# A minibinder for 3-mercaptopyruvate sulfurtransferase, one mutation at a time

Target, the Actinomycetes 3-mercaptopyruvate sulfurtransferase (possibly a single domain of it): MQQNGVARVSRGPVLLDARAGERFRGEVEPVDPRAGHIPGATSAPTADNLDGRGRFLDPETLRARFARLGAVPDSRVVVYCGSGVTAAHEVAALASIGVEAALYAGSWSQWSADPGRAVATGA

Starting binder, 88 residues long: MTPLDAFKEYLRMLFGDGLTDEQKEFIFQILLDASPDLERAKDRSPEEFFEELKRFVREQAERDPEVAEERELDEADIDEMIERLRAQ

Folding the sequences together gives this model.
Amino acid sequence: MQQNGVARVSRGPVLLDARAGERFRGEVEPVDPRAGHIPGATSAPTADNLDGRGRFLDPETLRARFARLGAVPDSRVVVYCGSGVTAAHEVAALASIGVEAALYAGSWSQWSADPGRAVATGA
Amino acid sequence: MTPLDAFKEYLRMLFGDGLTDEQKEFIFQILLDASPDLERAKDRSPEEFFEELKRFVREQAERDPEVAEERELDEADIDEMIERLRAQ
Repeated sequence: MQQNGVARVSRGPVLLDARAGERFRGEVEPVDPRAGHIPGATSAPTADNLDGRGRFLDPETLRARFARLGAVPDSRVVVYCGSGVTAAHEVAALASIGVEAALYAGSWSQWSADPGRAVATGA
Repeated sequence: MTPLDAFKEYLRMLFGDGLTDEQKEFIFQILLDASPDLERAKDRSPEEFFEELKRFVREQAERDPEVAEERELDEADIDEMIERLRAQ
């Protein structure tokens, strides 16, 4: 569904923020100019793809996790992050459960550097 | 064995047979795009590539203190791959 006067991002694909939850919420920001996340994004930290021993969750558990976040094989998913390692990790985890994700290459650094772009905080 | 071949095996170690070669190549390219040093290492030995990947992961963790607390998650798997490559 496309809406006149509303950016496609706000009504379009599932937008996942692969960074740590506290950065998503705007509680800490040690690197970039502004704290928070892209409006409309869903928090999907890479750390939550791992078990208590640092191994990737089994596929069934990963699938359930991403399904709760709106990311299933038929979804159009876009990921952004703060680093190439994080991006590679999140894309790989999604691929392992059949979800093809595009990457927003500008990521949080580009978004947060533009004072004309809105920033959201909190869950 | 090339760095790409070794990287595909690394992903197989992490996720089993769940990823296609095309997906593995895309993930490899994400890392190359993020690091000129990895781009240069892609044509060297697999061991040299994985040593560079370990260094890159550490650099990302140093840039982002929060990532530093979680970064050993990737290093242990990278170290295992390096050990497999050395055992050849």

The site centered on a target helix running from Gly84 to Ser96, rich in alanine and valine. On one flank lay a target loop carrying Arg55 and Phe56, and on the other a stretch around target Arg23. The binder laid helix 2 along the central helix, met target Phe56 with helix 1 and target Val85 with helix 4, and reached both flanks with helix 5.

The structures were computed rather than measured, so every effect on binding is a prediction. Each variant carried one mutation in the binder and was compared with the template, the best design up to that point.

## The target loop at Arg55 and Phe56

Leu14→Met, in helix 1, was predicted to be harmless, with no clear gain, and the template kept leucine. Both side chains rested against target Phe56. Methionine is hydrophobic and close to leucine in size, so it probably covered the aromatic ring about as well.

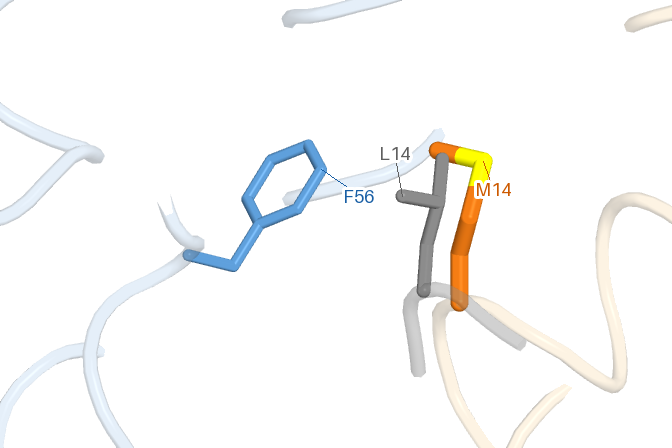
Leu14→Met beside target Phe56, with the old side chain in gray, the new one in orange and the target in blue. Throughout, dashed lines are the polar contacts of just the one model drawn; the discussion ignores those that don't recur across predictions.

Asp77→Asn, in helix 5, was far superior by the score and became the template. The aspartate had formed a salt bridge with target Arg55, whereas the asparagine made no lasting contact. Elsewhere, binder Leu31 and Arg71 came against target Val85, and binder Glu70 against target Thr46. Giving up the salt bridge may have let the binder settle more closely on the rest of the site.

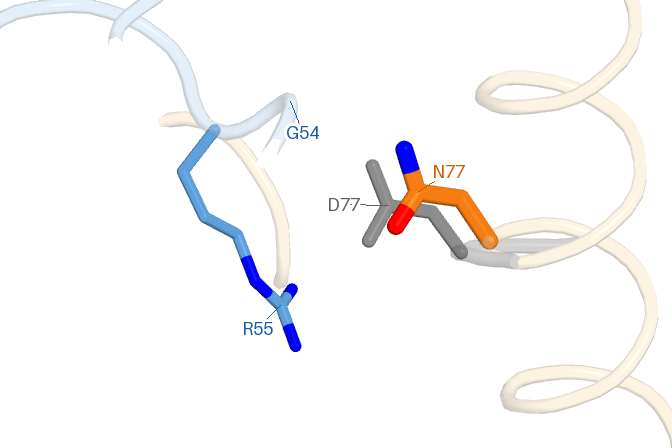
Asp77→Asn with target Gly54 and Arg55.

## The polar rim at target Arg23 and Thr46

Asp64→Leu, in the loop before helix 5, was predicted to be very harmful and was dropped. The aspartate had paired with the charge of target Arg23 and touched target Val31. With leucine, the binder could not be placed reliably on the target. A hydrocarbon side chain can neither form a salt bridge nor brace a loop with hydrogen bonds, and either might have mattered.

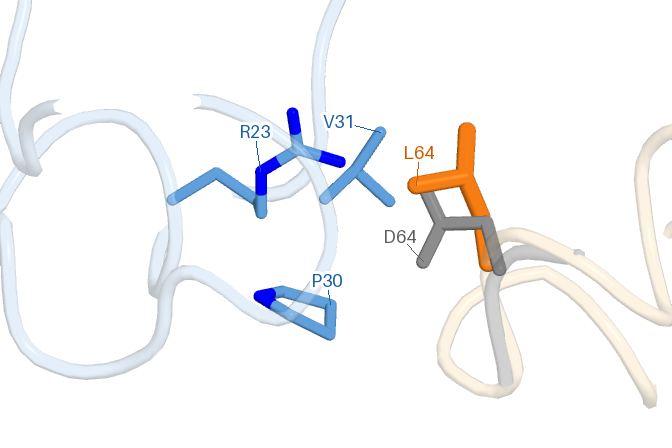
Asp64→Leu, with the variant laid onto the template's pose, near target Arg23, Pro30 and Val31.

Glu70→Gln, in helix 5, was inferior by the score, so glutamate stayed. It had lain against target Thr46 and Ala47, hydrogen-bonding to the threonine and to the alanine's backbone. Glutamine turned instead to touch and hydrogen-bond with target His89. Binder Glu66 gained a salt bridge to target Arg23, but binder Ile27 lost target Ala88, and binder Leu31 and Arg71 lost target Val85. This thinner coverage of the central helix was a plausible cost.

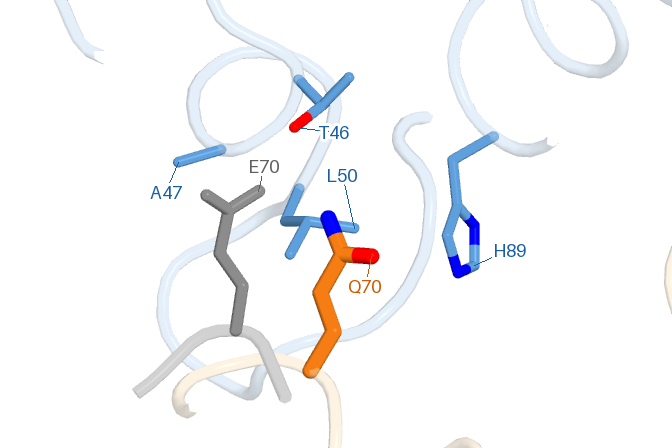
Glu70→Gln with target Thr46, Ala47, Leu50 and His89.

Glu70→His came out level with the template by the score and was not adopted. Histidine also switched to target His89, so leaving target Thr46 and Ala47 could not alone explain the glutamine result. Here binder Ile27 and Arg71 kept their packing, although Leu31 again lost target Val85. Binder Asp64 traded its salt bridge for a hydrogen bond to target Ser83, and binder Glu66 reached target Arg19 and Ala20. The neighbors' response may have mattered more than the charge at position 70.

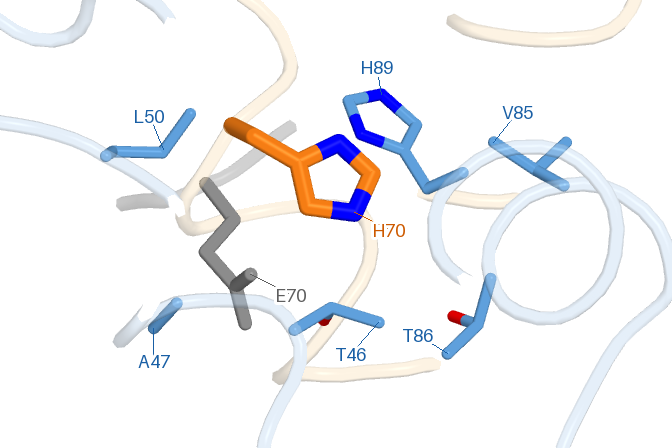
Glu70→His among target Thr46, Ala47, Leu50, Val85, Thr86 and His89.

## The flanks of the site and binder helices 1 and 5

Leu14→Ala was far inferior by the score and was discarded. Where leucine had packed against target Phe56, alanine only grazed it, and contacts elsewhere showed both gains and losses. Together with the methionine variant, this suggested that position 14 needed a hydrophobic side chain long enough to reach the ring.

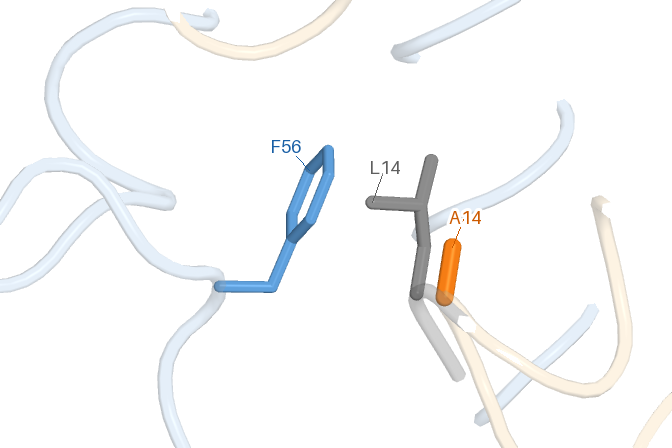
Leu14→Ala beside target Phe56.

Glu66→Arg, near the start of helix 5, was predicted to be strongly harmful, and the template stood. The glutamate had touched target Arg23 and Val28 while sitting close to the like charge of target Glu22. Reversing the charge might look attractive for that reason, yet the model gave no dependable binding arrangement. Target Arg19 and Arg23 also lined this patch and may have repelled another arginine.

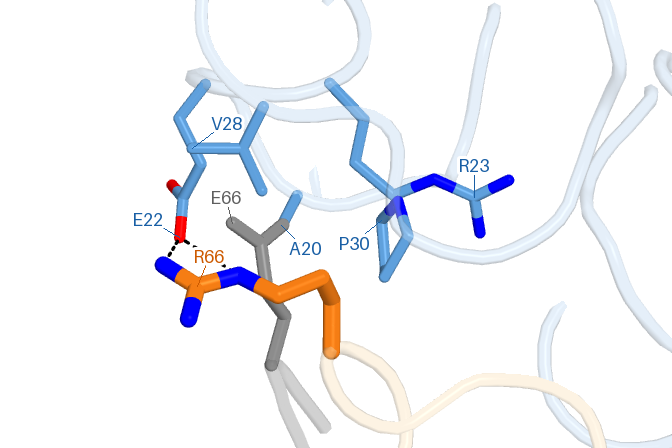
Glu66→Arg with target Ala20, Glu22, Arg23, Val28 and Pro30.

Lys8→Ala, in helix 1, fell far below the template by the score and was set aside. Neither residue held a stable contact with the target, and the only contact change was a new hydrogen bond from binder Asn77 to target Arg55. The contacts did not explain this result, though an effect on the binder's own fold was possible.

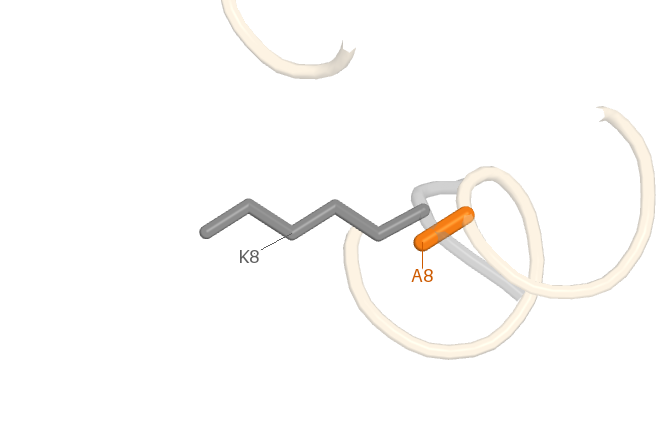
Lys8→Ala, with no target residue close enough to be drawn.

## The central target helix from Gly84 to His89

Asp74→Pro, within helix 5, was predicted to be very harmful and was not kept. The aspartate had touched target His89 and hydrogen-bonded to it, while proline had no persistent partner on the target. Binder Leu31 and Glu70 also lost packing, although Glu66 gained contacts. Proline lacks the backbone amide hydrogen on which a helix relies, so it may have distorted helix 5 as well as removing an interaction.

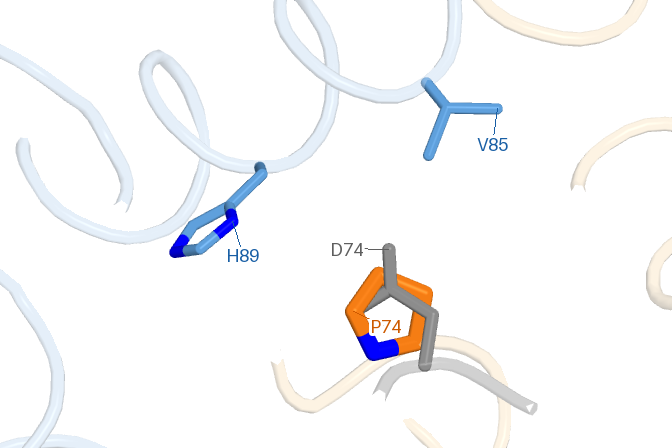
Asp74→Pro with target Val85 and His89.

Ala34→Gln, in helix 2, gave a variant far inferior by the score, and alanine remained. The alanine had just brushed target Gly84, and with glutamine the binder's position became uncertain. A light contact need not mean spare room: glycine lets a partner approach the backbone closely, and a long polar side chain probably did not fit.

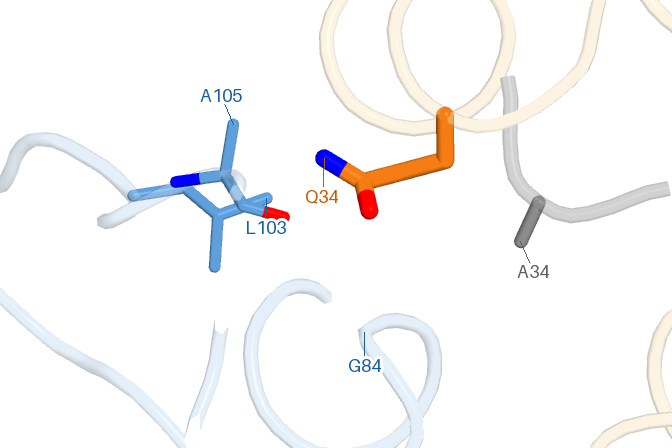
Ala34→Gln near target Gly84, Leu103 and Ala105.

The prediction for Arg71→Gln, in helix 5, was strongly harmful, so the template was unchanged. Arginine had lain against target Val85 and hydrogen-bonded to target Thr86, and glutamine maintained neither interaction. Arginine combines a long nonpolar stem with a hydrogen-bonding tip, which suits a valine next to a threonine. Glutamine was probably too short to do the same work.

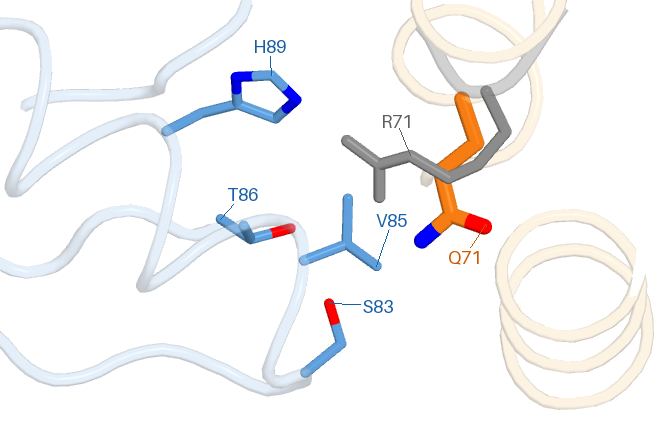
Arg71→Gln with target Ser83, Val85, Thr86 and His89.

Asp74→Tyr was predicted to be helpful and joined Asn77 in the template. Tyrosine preserved the packing and hydrogen bond with target His89 and also reached target Val85, from which binder Leu31 and Arg71 withdrew. Binder Glu66 left target Glu22 to engage target Arg19, the Ala20 backbone and the charge of Arg23. That same shift had accompanied proline at position 74, so the likelier source of the gain was the tyrosine itself, which added nonpolar surface while keeping a polar link.

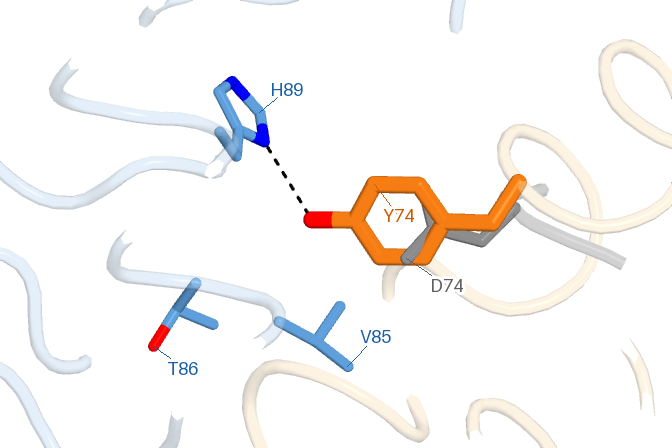
Asp74→Tyr with target Val85, Thr86 and His89.

Gln60→Glu, in helix 4, was predicted to be harmless but did not displace the template. Both residues leaned on target Val85. They have nearly the same shape, and the contact apparently depended on that shape more than on charge.

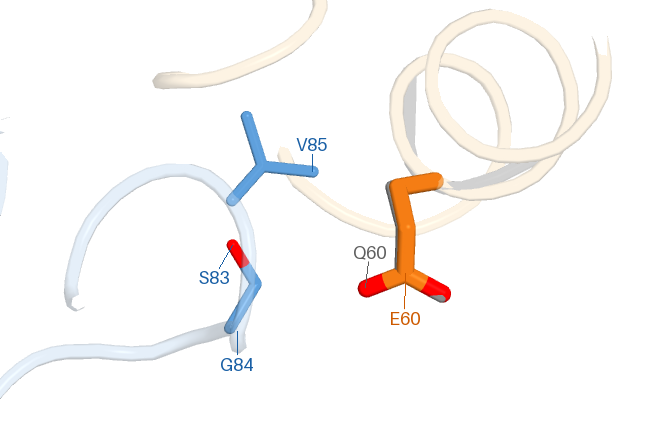
Gln60→Glu beside target Ser83, Gly84 and Val85.

## The nonpolar face of the central helix and the Arg23 rim

Ile30→Tyr, in helix 2, was far inferior by the score and was rejected. Isoleucine had nestled among target Ala87, Ala88, Val91 and Leu103, whereas the tyrosine variant produced no convincing complex. This nonpolar patch probably offered neither room for the ring nor a partner for its hydroxyl group.

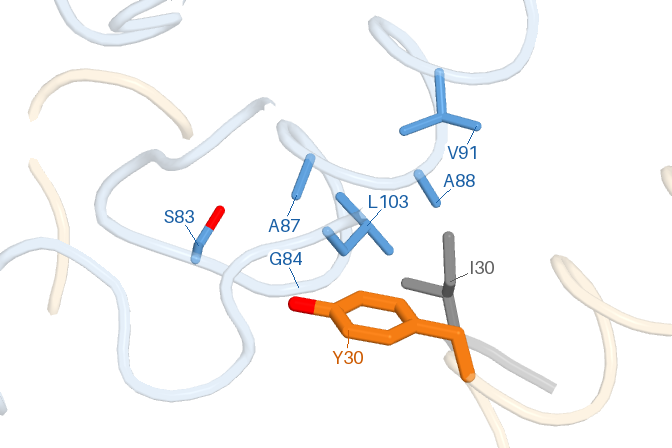
Ile30→Tyr among target Ser83, Gly84, Ala87, Ala88, Val91 and Leu103.

With Glu66→Tyr the score was about even, and the template retained glutamate. Glutamate had touched target Arg19 and Ala20, hydrogen-bonded to the latter's backbone and formed a salt bridge with target Arg23. Tyrosine instead lay against target Ala20, Glu22 and Arg23, while binder Val67 lost target Val85 and binder Glu70 lost a hydrogen bond to target His89. Packing seemed able to stand in for the negative charge. Although the template had changed in between, this hinted that arginine's difficulty here had been its charge more than its bulk.

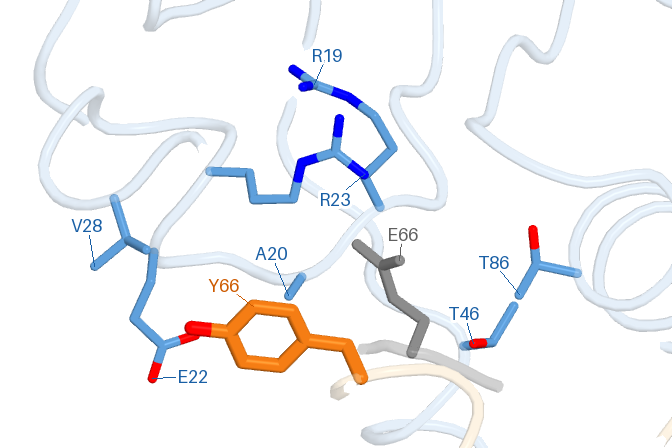
Glu66→Tyr with target Arg19, Ala20, Glu22, Arg23 and their neighbors.

Ile27→Phe, in helix 2, was predicted to be very harmful and went no further. Isoleucine had sat on target Ala88 and Ala92, and with phenylalanine no trustworthy placement emerged. Alanines allow helices to pack closely, so a larger, rigid ring may have wedged them apart. As at position 30, the fit appeared to demand the right size as well as nonpolar character.

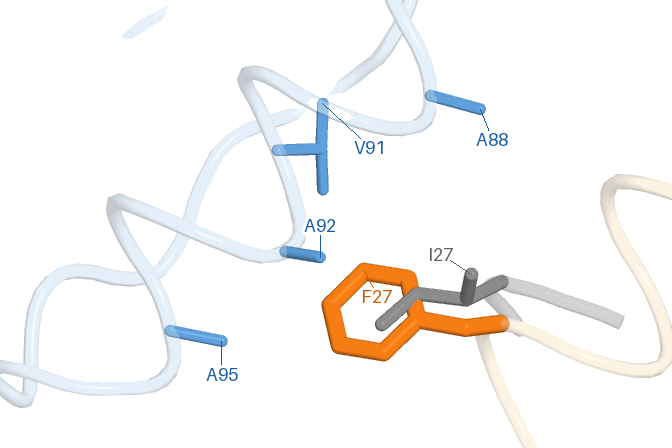
Ile27→Phe facing target Ala88, Val91, Ala92 and Ala95.

## Target Ser96 and the loop from Gly52 to Phe56

Phe15→Ile, in helix 1, was superior by the score and was carried into the template. Phenylalanine had contacted target Phe56, Ala92, Ala93 and Ser96, and isoleucine gave up the alanines. In exchange, binder Leu14 formed a backbone-to-backbone hydrogen bond with target Phe56, binder Met13 met target Arg55, and binder Leu73 reached target Gly52. Binder Glu70 lost its hold on target Thr46 and its hydrogen bond to the backbone of target Ala47. The smaller side chain may have let helix 1 draw nearer to the target loop, outweighing those losses.

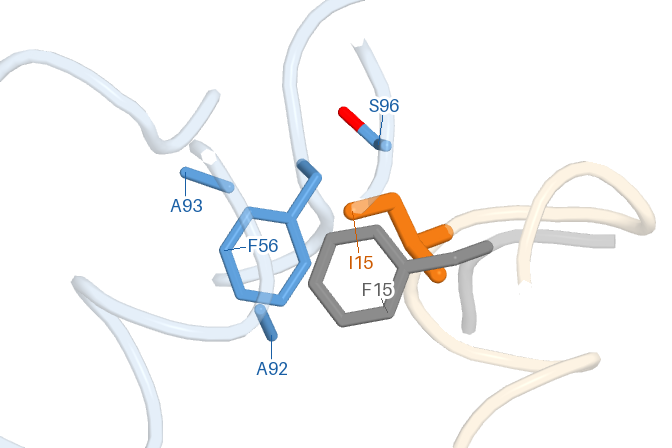
Phe15→Ile with target Phe56, Ala92, Ala93 and Ser96.

Gly18→Asn, in the loop between helices 1 and 2, was neutral by the score and was not taken up. Glycine had made no regular contact, while asparagine touched target Ser96. An extra contact at the edge of the site apparently added little, perhaps because water serves such polar groups equally well.

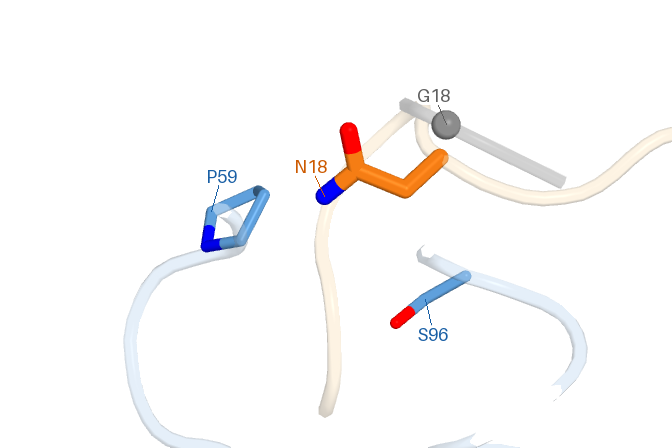
Gly18→Asn near target Pro59 and Ser96.

Leu73→Asp, in helix 5, was predicted to be harmless, and the template stayed as it was. Leucine had stretched along target Gly52, Arg53 and Gly54. Aspartate touched only the arginine, and binder Glu66 stopped packing against target Arg23. Attraction to the positively charged loop might have offset the lost coverage, but no new salt bridge appeared to support that idea.

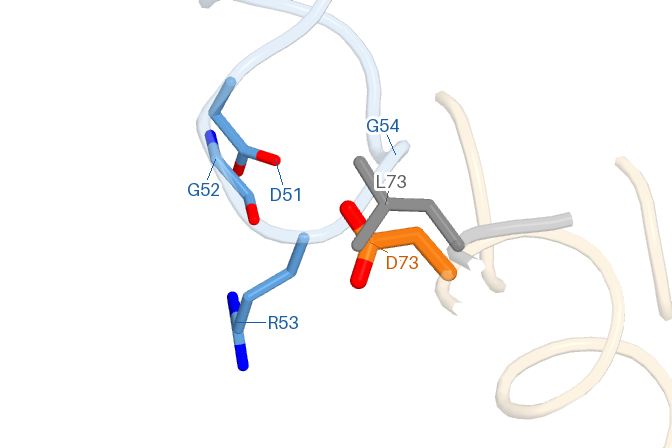
Leu73→Asp along target Asp51, Gly52, Arg53 and Gly54.

## The interface as a whole

The best design was Phe15→Ile/Asp74→Tyr/Asp77→Asn. It was far superior to the start by the score, and its interface was predicted with confidence. Binder Asn77, which had no steady partner when introduced, now hydrogen-bonded to target Arg55 and to the backbone of target Arg53 and Gly54, while binder Glu80 supplied a salt bridge to target Arg55.

Its sequence: MTPLDAFKEYLRMLIGDGLTDEQKEFIFQILLDASPDLERAKDRSPEEFFEELKRFVREQAERDPEVAEERELYEANIDEMIERLRAQ

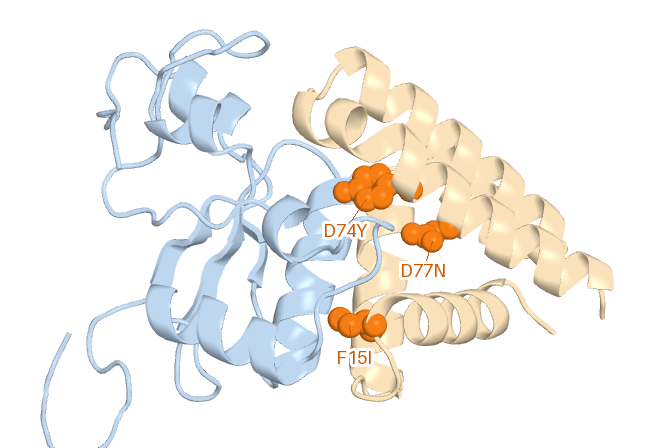
The final complex, with the target in pale blue, the binder in pale orange and the side chains that differ from the start as orange spheres.

For this target, the predictions favored aliphatic side chains of moderate size across the nonpolar surface. On the binder, that meant Ile27 and Ile30 against the central helix, leucine or methionine at position 14 against target Phe56, and isoleucine over phenylalanine at position 15. Position 34, opposite target Gly84, did better when small.

In and just before binder helix 5, they favored side chains capable of polar interactions: Asp64 in the preceding loop, the long Arg71 and the aromatic Tyr74 near target Val85 and His89, and neutral Asn77 at the Arg55 loop. Binder positions 18, 60 and 73 tolerated the substitutions tried, while position 66 accepted glutamate or tyrosine and position 70 accepted glutamate or histidine.

The predictions argued against aromatic rings at binder positions 27 and 30, a long side chain at 34, leucine at 64, positive charge at 66, glutamine at 70 and proline at 74. They also disfavored shortening binder Leu14, Arg71 or Lys8, even though that lysine showed no stable contact with the target.